Side-chain replacements in a nanobody against Perkinsus calmodulin

The surface this nanobody covers on Perkinsus calmodulin consists of two loops and the edges of neighboring helices, with hydrophobic side chains lying among acidic ones. All structures and effects here are computed, so each outcome reflects a modelled interface and not a laboratory measurement.

Target sequence: MSAEPAEGDYQLTANQLAAFKEAFEIFDKQKLGVINYSQLCALLRSVGQNPTEAEIESIVEEWDPDGIQHFDLDTFLRICESDHFKDPMKEEVLMEAFRAFDPDGRGLIRVEELRRVLQVLGEKMEGEAADVFIDFAVSKCDPGKTGEINYEVLTQELLERDPKVAYA

Starting nanobody: QVQLVESGGGLVQPRGSLRLSCAASGFTISDFAMSWYRQAPGKEREMVSTILKDDDRTNYSDSVKGRFTISRDNAKNTVYLHMNSLKPEDTAVYYCNALGLKSRPWGQGTQVTVSS

Numbering runs sequentially along each chain, not by an antibody scheme. Every replacement is in the binder. Each step is compared with the reference, the best design so far, which at first is the starting nanobody.

Step 1. What happens with K53Y in CDR2 and K102F in CDR3?

Prediction: Binding is much weaker. In the reference, binder K53 and K102 form salt bridges with target D74 and E62, respectively. Aromatic rings cannot supply those charges, which may be why the variant has no reliable placement.

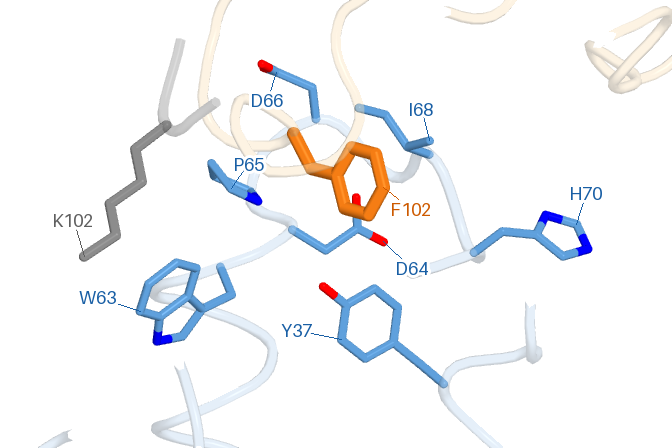
K102F laid onto the reference pose near target W63, P65 and D66, with the old side chain gray, the new one orange and target residues blue. Only one of the repeated predictions is pictured each time, with dashes for its possible hydrogen bonds; the text follows the consensus of the predictions, so the two can differ.

Step 2. How do I29F in CDR1, L52S in CDR2 and S103N in CDR3 fare?

Prediction: The variant scores far below the reference. Of the original residues, only binder L52 makes a substantial contact, against target G33. The new pose is too uncertain to reveal a cause.

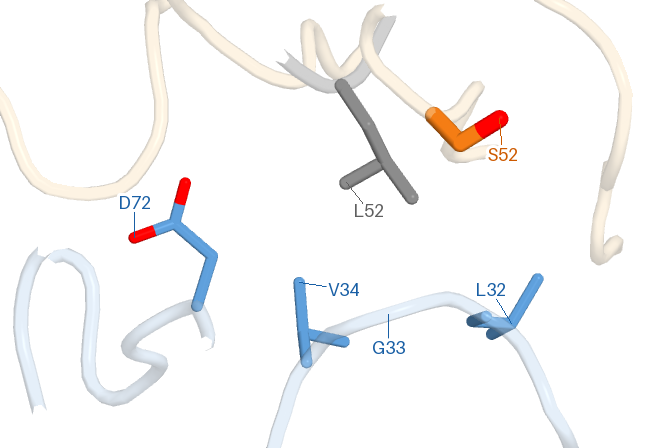
L52S beside target L32, G33, V34 and D72.

Step 3. What follows from D31T in CDR1 and L99F in CDR3?

Prediction: The pair brings a large predicted loss. Binder D31 only grazes target D74, while binder L99 rests against target I68. A rigid ring may fit poorly there, but there is no dependable pose to confirm it.

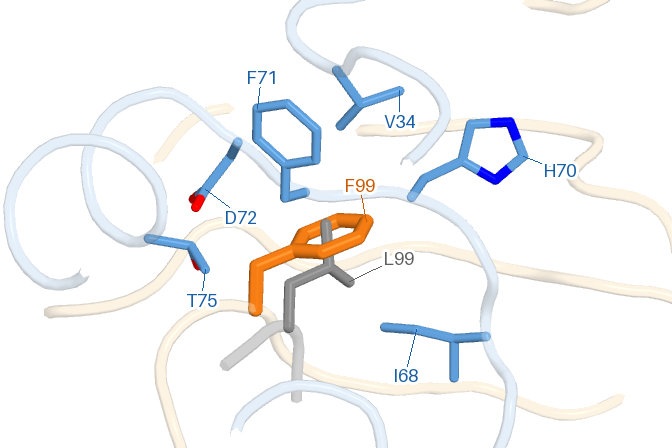
L99F among target V34, I68, H70 and D72.

Step 4. What does L52S do alongside A98G and L101K in CDR3?

Prediction: Predicted binding is much stronger, and this becomes the reference. Binder L101 has no lasting contact, whereas K101 lies against target E62 and W63 and forms a salt bridge with E62, taking over from binder K102. Binder position 52 gives up target G33, and position 98 still just brushes target I68.

The pose shifts, letting binder T50 hydrogen-bond to the backbone of target L32. Lysine plausibly suits this acidic surface, though its contribution is not isolated. L52S has now appeared in both a loss and a gain, so accompanying replacements matter.

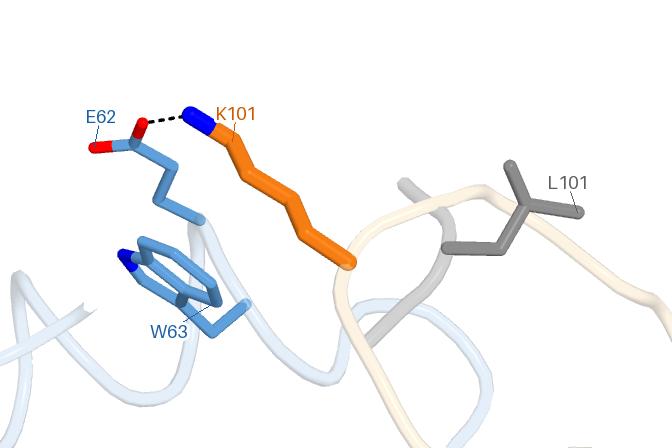
L101K with target E62 and W63.

Step 5. What comes of I29F and S103N together with T50I in CDR2?

Prediction: The set is predicted to strengthen binding and is carried forward. Binder position 50 trades its hydrogen bond for packing against target L32 and H70, a likely fit for a nonpolar side chain. Binder F29 makes no steady contact, and N103 bonds through its backbone to target D66, also the partner of the old serine. As the pose shifts again, binder L99 reaches target V34, while binder K53 loses its salt bridge.

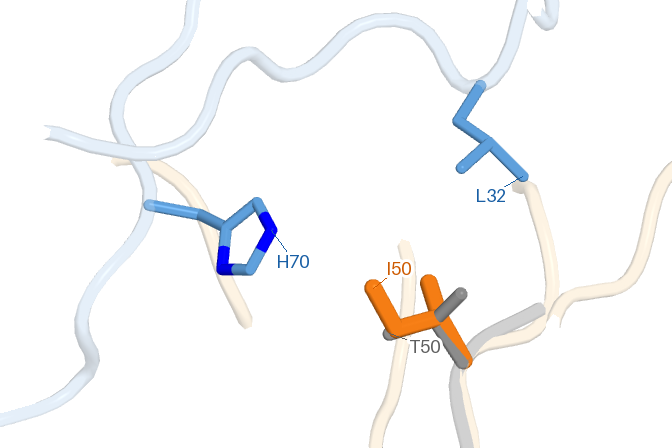
T50I near target L32 and H70, with the old binder laid onto the new pose.

Step 6. How does the design respond to A33G in CDR1 and N103R?

Prediction: It scores far below the reference. Binder A33 lightly touches target L32 and V34, and binder N103 bonds to target D66 through backbone atoms that arginine also has. These contacts do not explain the loss, and the variant cannot be placed with confidence.

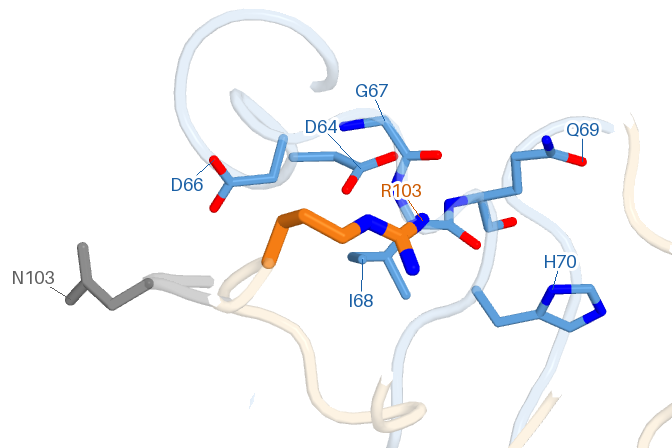
N103R laid onto the reference pose near target D64, D66 and I68.

Step 7. What is the effect of D56E and R57N in CDR2?

Prediction: This is a predicted gain, and both replacements join the reference. Binder N57 keeps the arginine's packing against target K31 and adds a hydrogen bond to its backbone. Removing a positive charge beside that lysine may also help. Binder N59 gains contact with target L32, while binder position 56 stays out of steady contact.

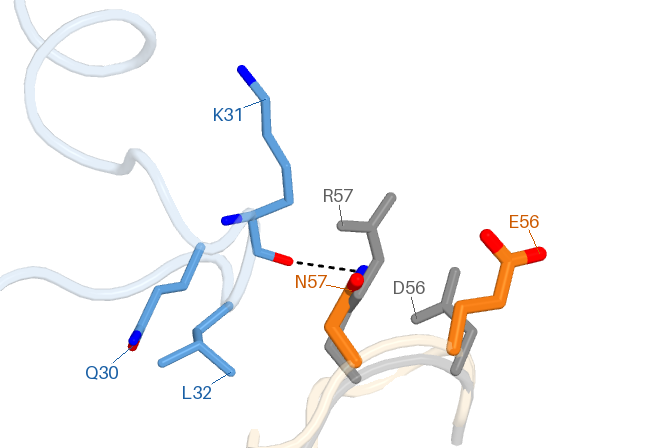
R57N and D56E with target Q30, K31 and L32.

Step 8. Where do N57G and the CDR3 replacements G100A and R104T lead?

Prediction: They are predicted to weaken binding. Binder G57 loses the bond to target K31. Binder A100 touches target F71 but lacks glycine's backbone pairing with target H70 and D72, and binder T104 keeps target D66 while releasing I68. Any of these losses could contribute.

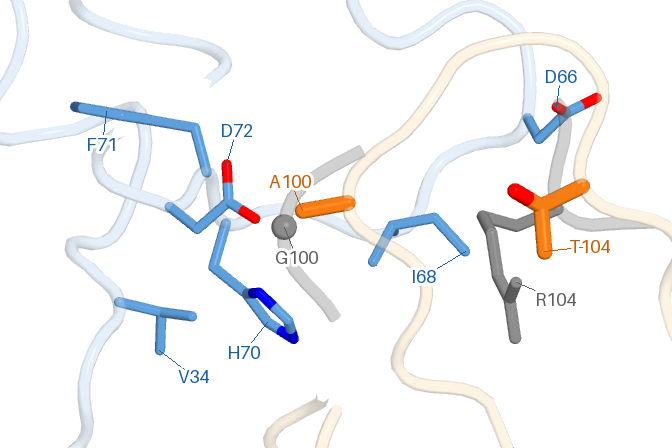
G100A and R104T near target D66, I68, H70, F71 and D72.

Step 9. What about D31S, I50T and R104V?

Prediction: Predicted binding is much weaker. Binder T50 recovers its bond to the target L32 backbone at the expense of packing against L32 and H70. Binder V104 loses target I68, and binder S31 only skims target E7. Reduced packing is a plausible cause, even though binder K102 regains its salt bridge with target E62.

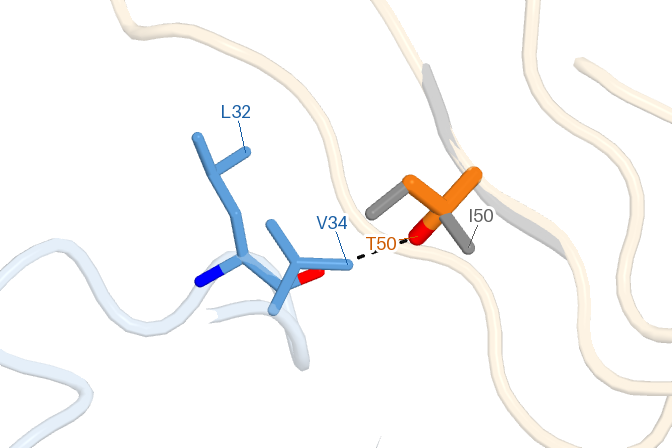
I50T near target L32 and V34, with the old binder laid onto the new pose.

Step 10. How do S52V, L99I and K102F compare with the reference?

Prediction: They score far below it, with no trustworthy pose. In the reference, binder S52 meets target L32, binder L99 meets target V34, I68 and H70, and binder K102 meets target W63 and P65. Changing shape at all three sites may spoil the fit, since even isoleucine branches differently from leucine.

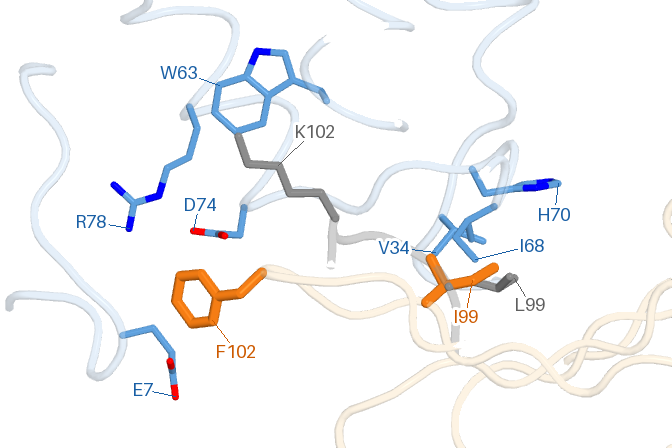
K102F and L99I laid onto the reference pose near target V34, W63, I68 and H70.

Step 11. What results from G98I and P105S in CDR3?

Prediction: The result is a predicted loss. Both positions remain marginal to the interface, but binder L99 loses target I68, and binder G100 loses its pairing with target H70 and D72. Replacing glycine and proline may reshape the loop, at a cost that a new salt bridge from binder R104 to target D64 apparently does not cover.

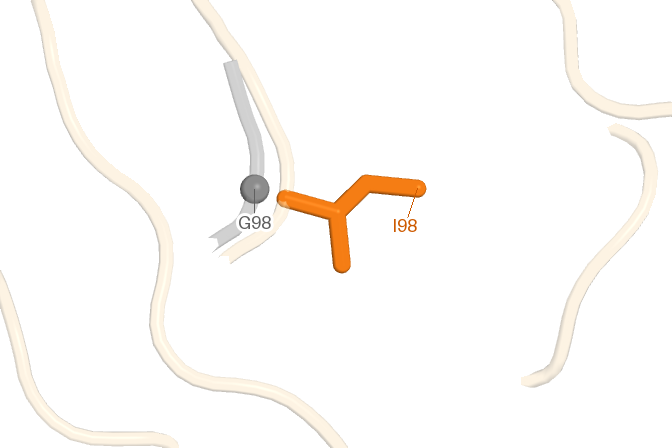
G98I, with no target residue close enough to be drawn.

Step 12. What do N103S and R104I change?

Prediction: They are predicted to weaken binding greatly. Binder S103 still bonds to target D66, but binder I104 loses both of arginine's partners, target D66 and I68. The pairing of binder G100 with target H70 and D72 also disappears, suggesting a disturbance along CDR3.

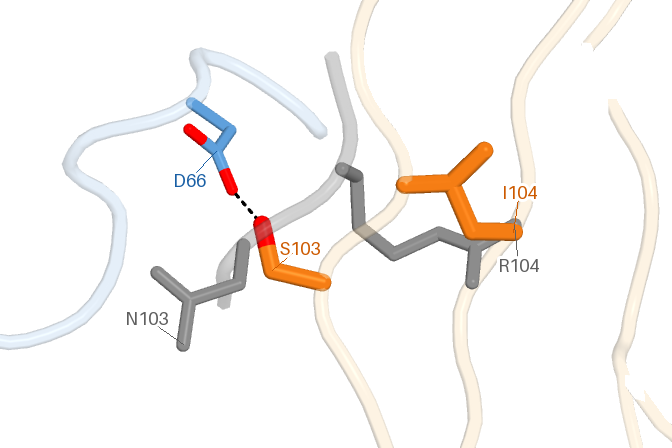
N103S and R104I near target D66, with the old binder laid onto the new pose.

Step 13. How do the adjacent CDR3 replacements N97T, G98L and L99F turn out?

Prediction: The predicted loss is large. Binder F99 retains leucine's partners, and L98, like glycine, hardly reaches target I68. However, binder T97 largely withdraws from target I68, and binder G100 and M47 lose their respective bond and packing with target H70. The cost may lie in these surrounding contacts.

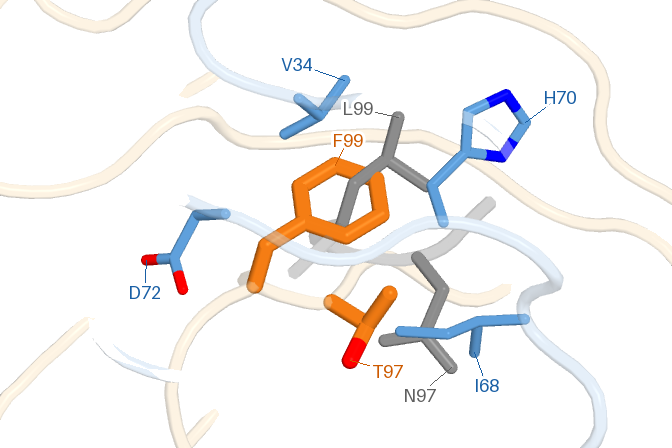
L99F and N97T with target V34, I68, H70 and D72.

Step 14. What happens when I50H and N57Y accompany L99F?

Prediction: The variant scores far below the reference. The original residues cover target K31, L32, V34, I68 and H70. Three new rings might crowd this patch, although the pose is too uncertain to tell.

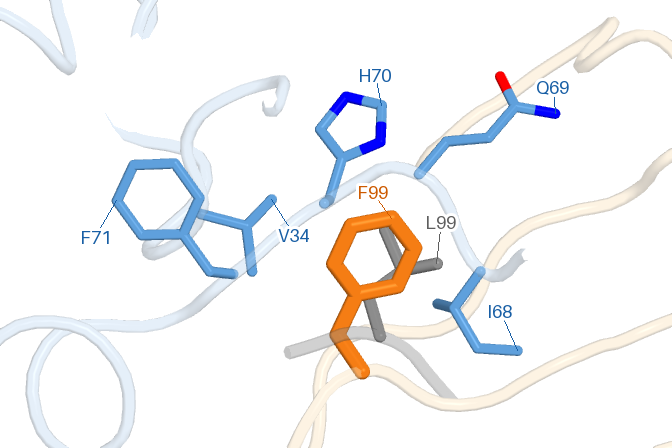
L99F laid onto the reference pose near target V34, I68 and H70.

Step 15. What if L99F is paired with S52D?

Prediction: Predicted binding falls sharply, and no reliable pose emerges. Aspartate puts a charge where serine lies against the nonpolar target L32, and phenylalanine adds bulk beside target V34, I68 and H70. Either could be responsible.

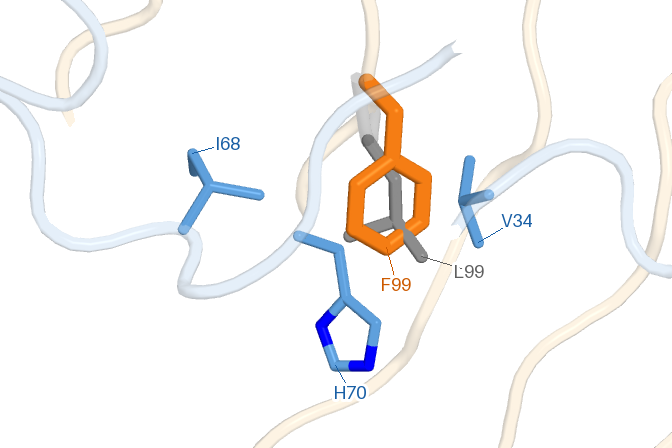
L99F beside target V34, I68 and H70.

Step 16. What is the outcome of G98R, R104H and P105Y?

Prediction: Predicted binding is weaker. Binder positions 98 and 105 still make only glancing contact. Binder H104 keeps the backbone bond to target D66 but not the packing against I68. Binder K102 also loses target P65, and binder N103 its bond to target D66, suggesting a looser hold on that loop.

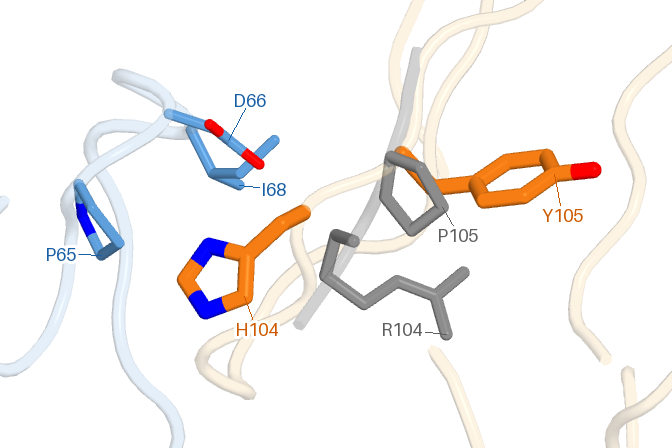
R104H and P105Y with target P65, D66 and I68.

The best design overall comes from step 7 and scores far above the start. It carries I29F, T50I, L52S, D56E, R57N, A98G, L101K and S103N, and its interface is predicted with confidence.

Final nanobody: QVQLVESGGGLVQPRGSLRLSCAASGFTFSDFAMSWYRQAPGKEREMVSIISKDDENTNYSDSVKGRFTISRDNAKNTVYLHMNSLKPEDTAVYYCNGLGKKNRPWGQGTQVTVSS

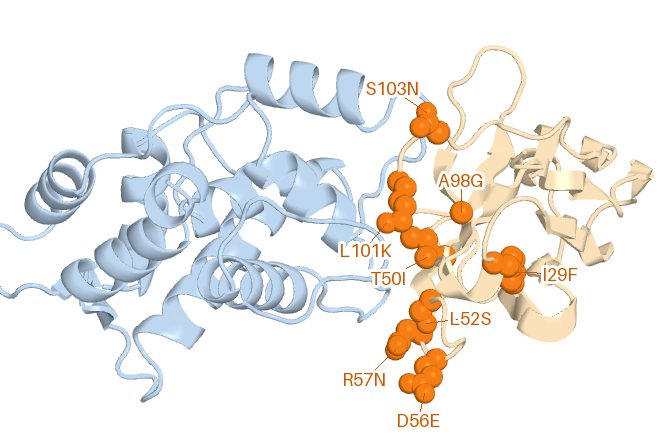
The final complex, with the target pale blue, the binder pale orange and side chains that differ from the start as orange spheres.

The predictions favor a binder that holds both target loops, although replacements always come in groups, so individual preferences are inferences. In CDR2, they favor nonpolar I50 against target L32 and H70, a small, neutral S52, and asparagines at 57 and 59 that hydrogen-bond to target K31 and Q30. Target I68 is surrounded by binder Y37, N97, L99, R104 and W106, while binder M47 rests on target H70.

In CDR3, they favor glycines at 98 and 100, with the G100 backbone paired to target H70 and D72, and the backbones of binder N103 and R104 bonded to target D66. Lysines suit binder positions 101 and 102. In the final model, K101 bridges to target D72 and D74 instead of E62, and K102 lies along target W63 and P65.

The predictions disfavor combinations that put phenylalanine at binder position 99 or 102, enlarge 98, replace R104 or make 50 polar again. Above all, they favor preserving the backbone pairing of CDR3 with the target, since every variant seen to lose it scores below its reference.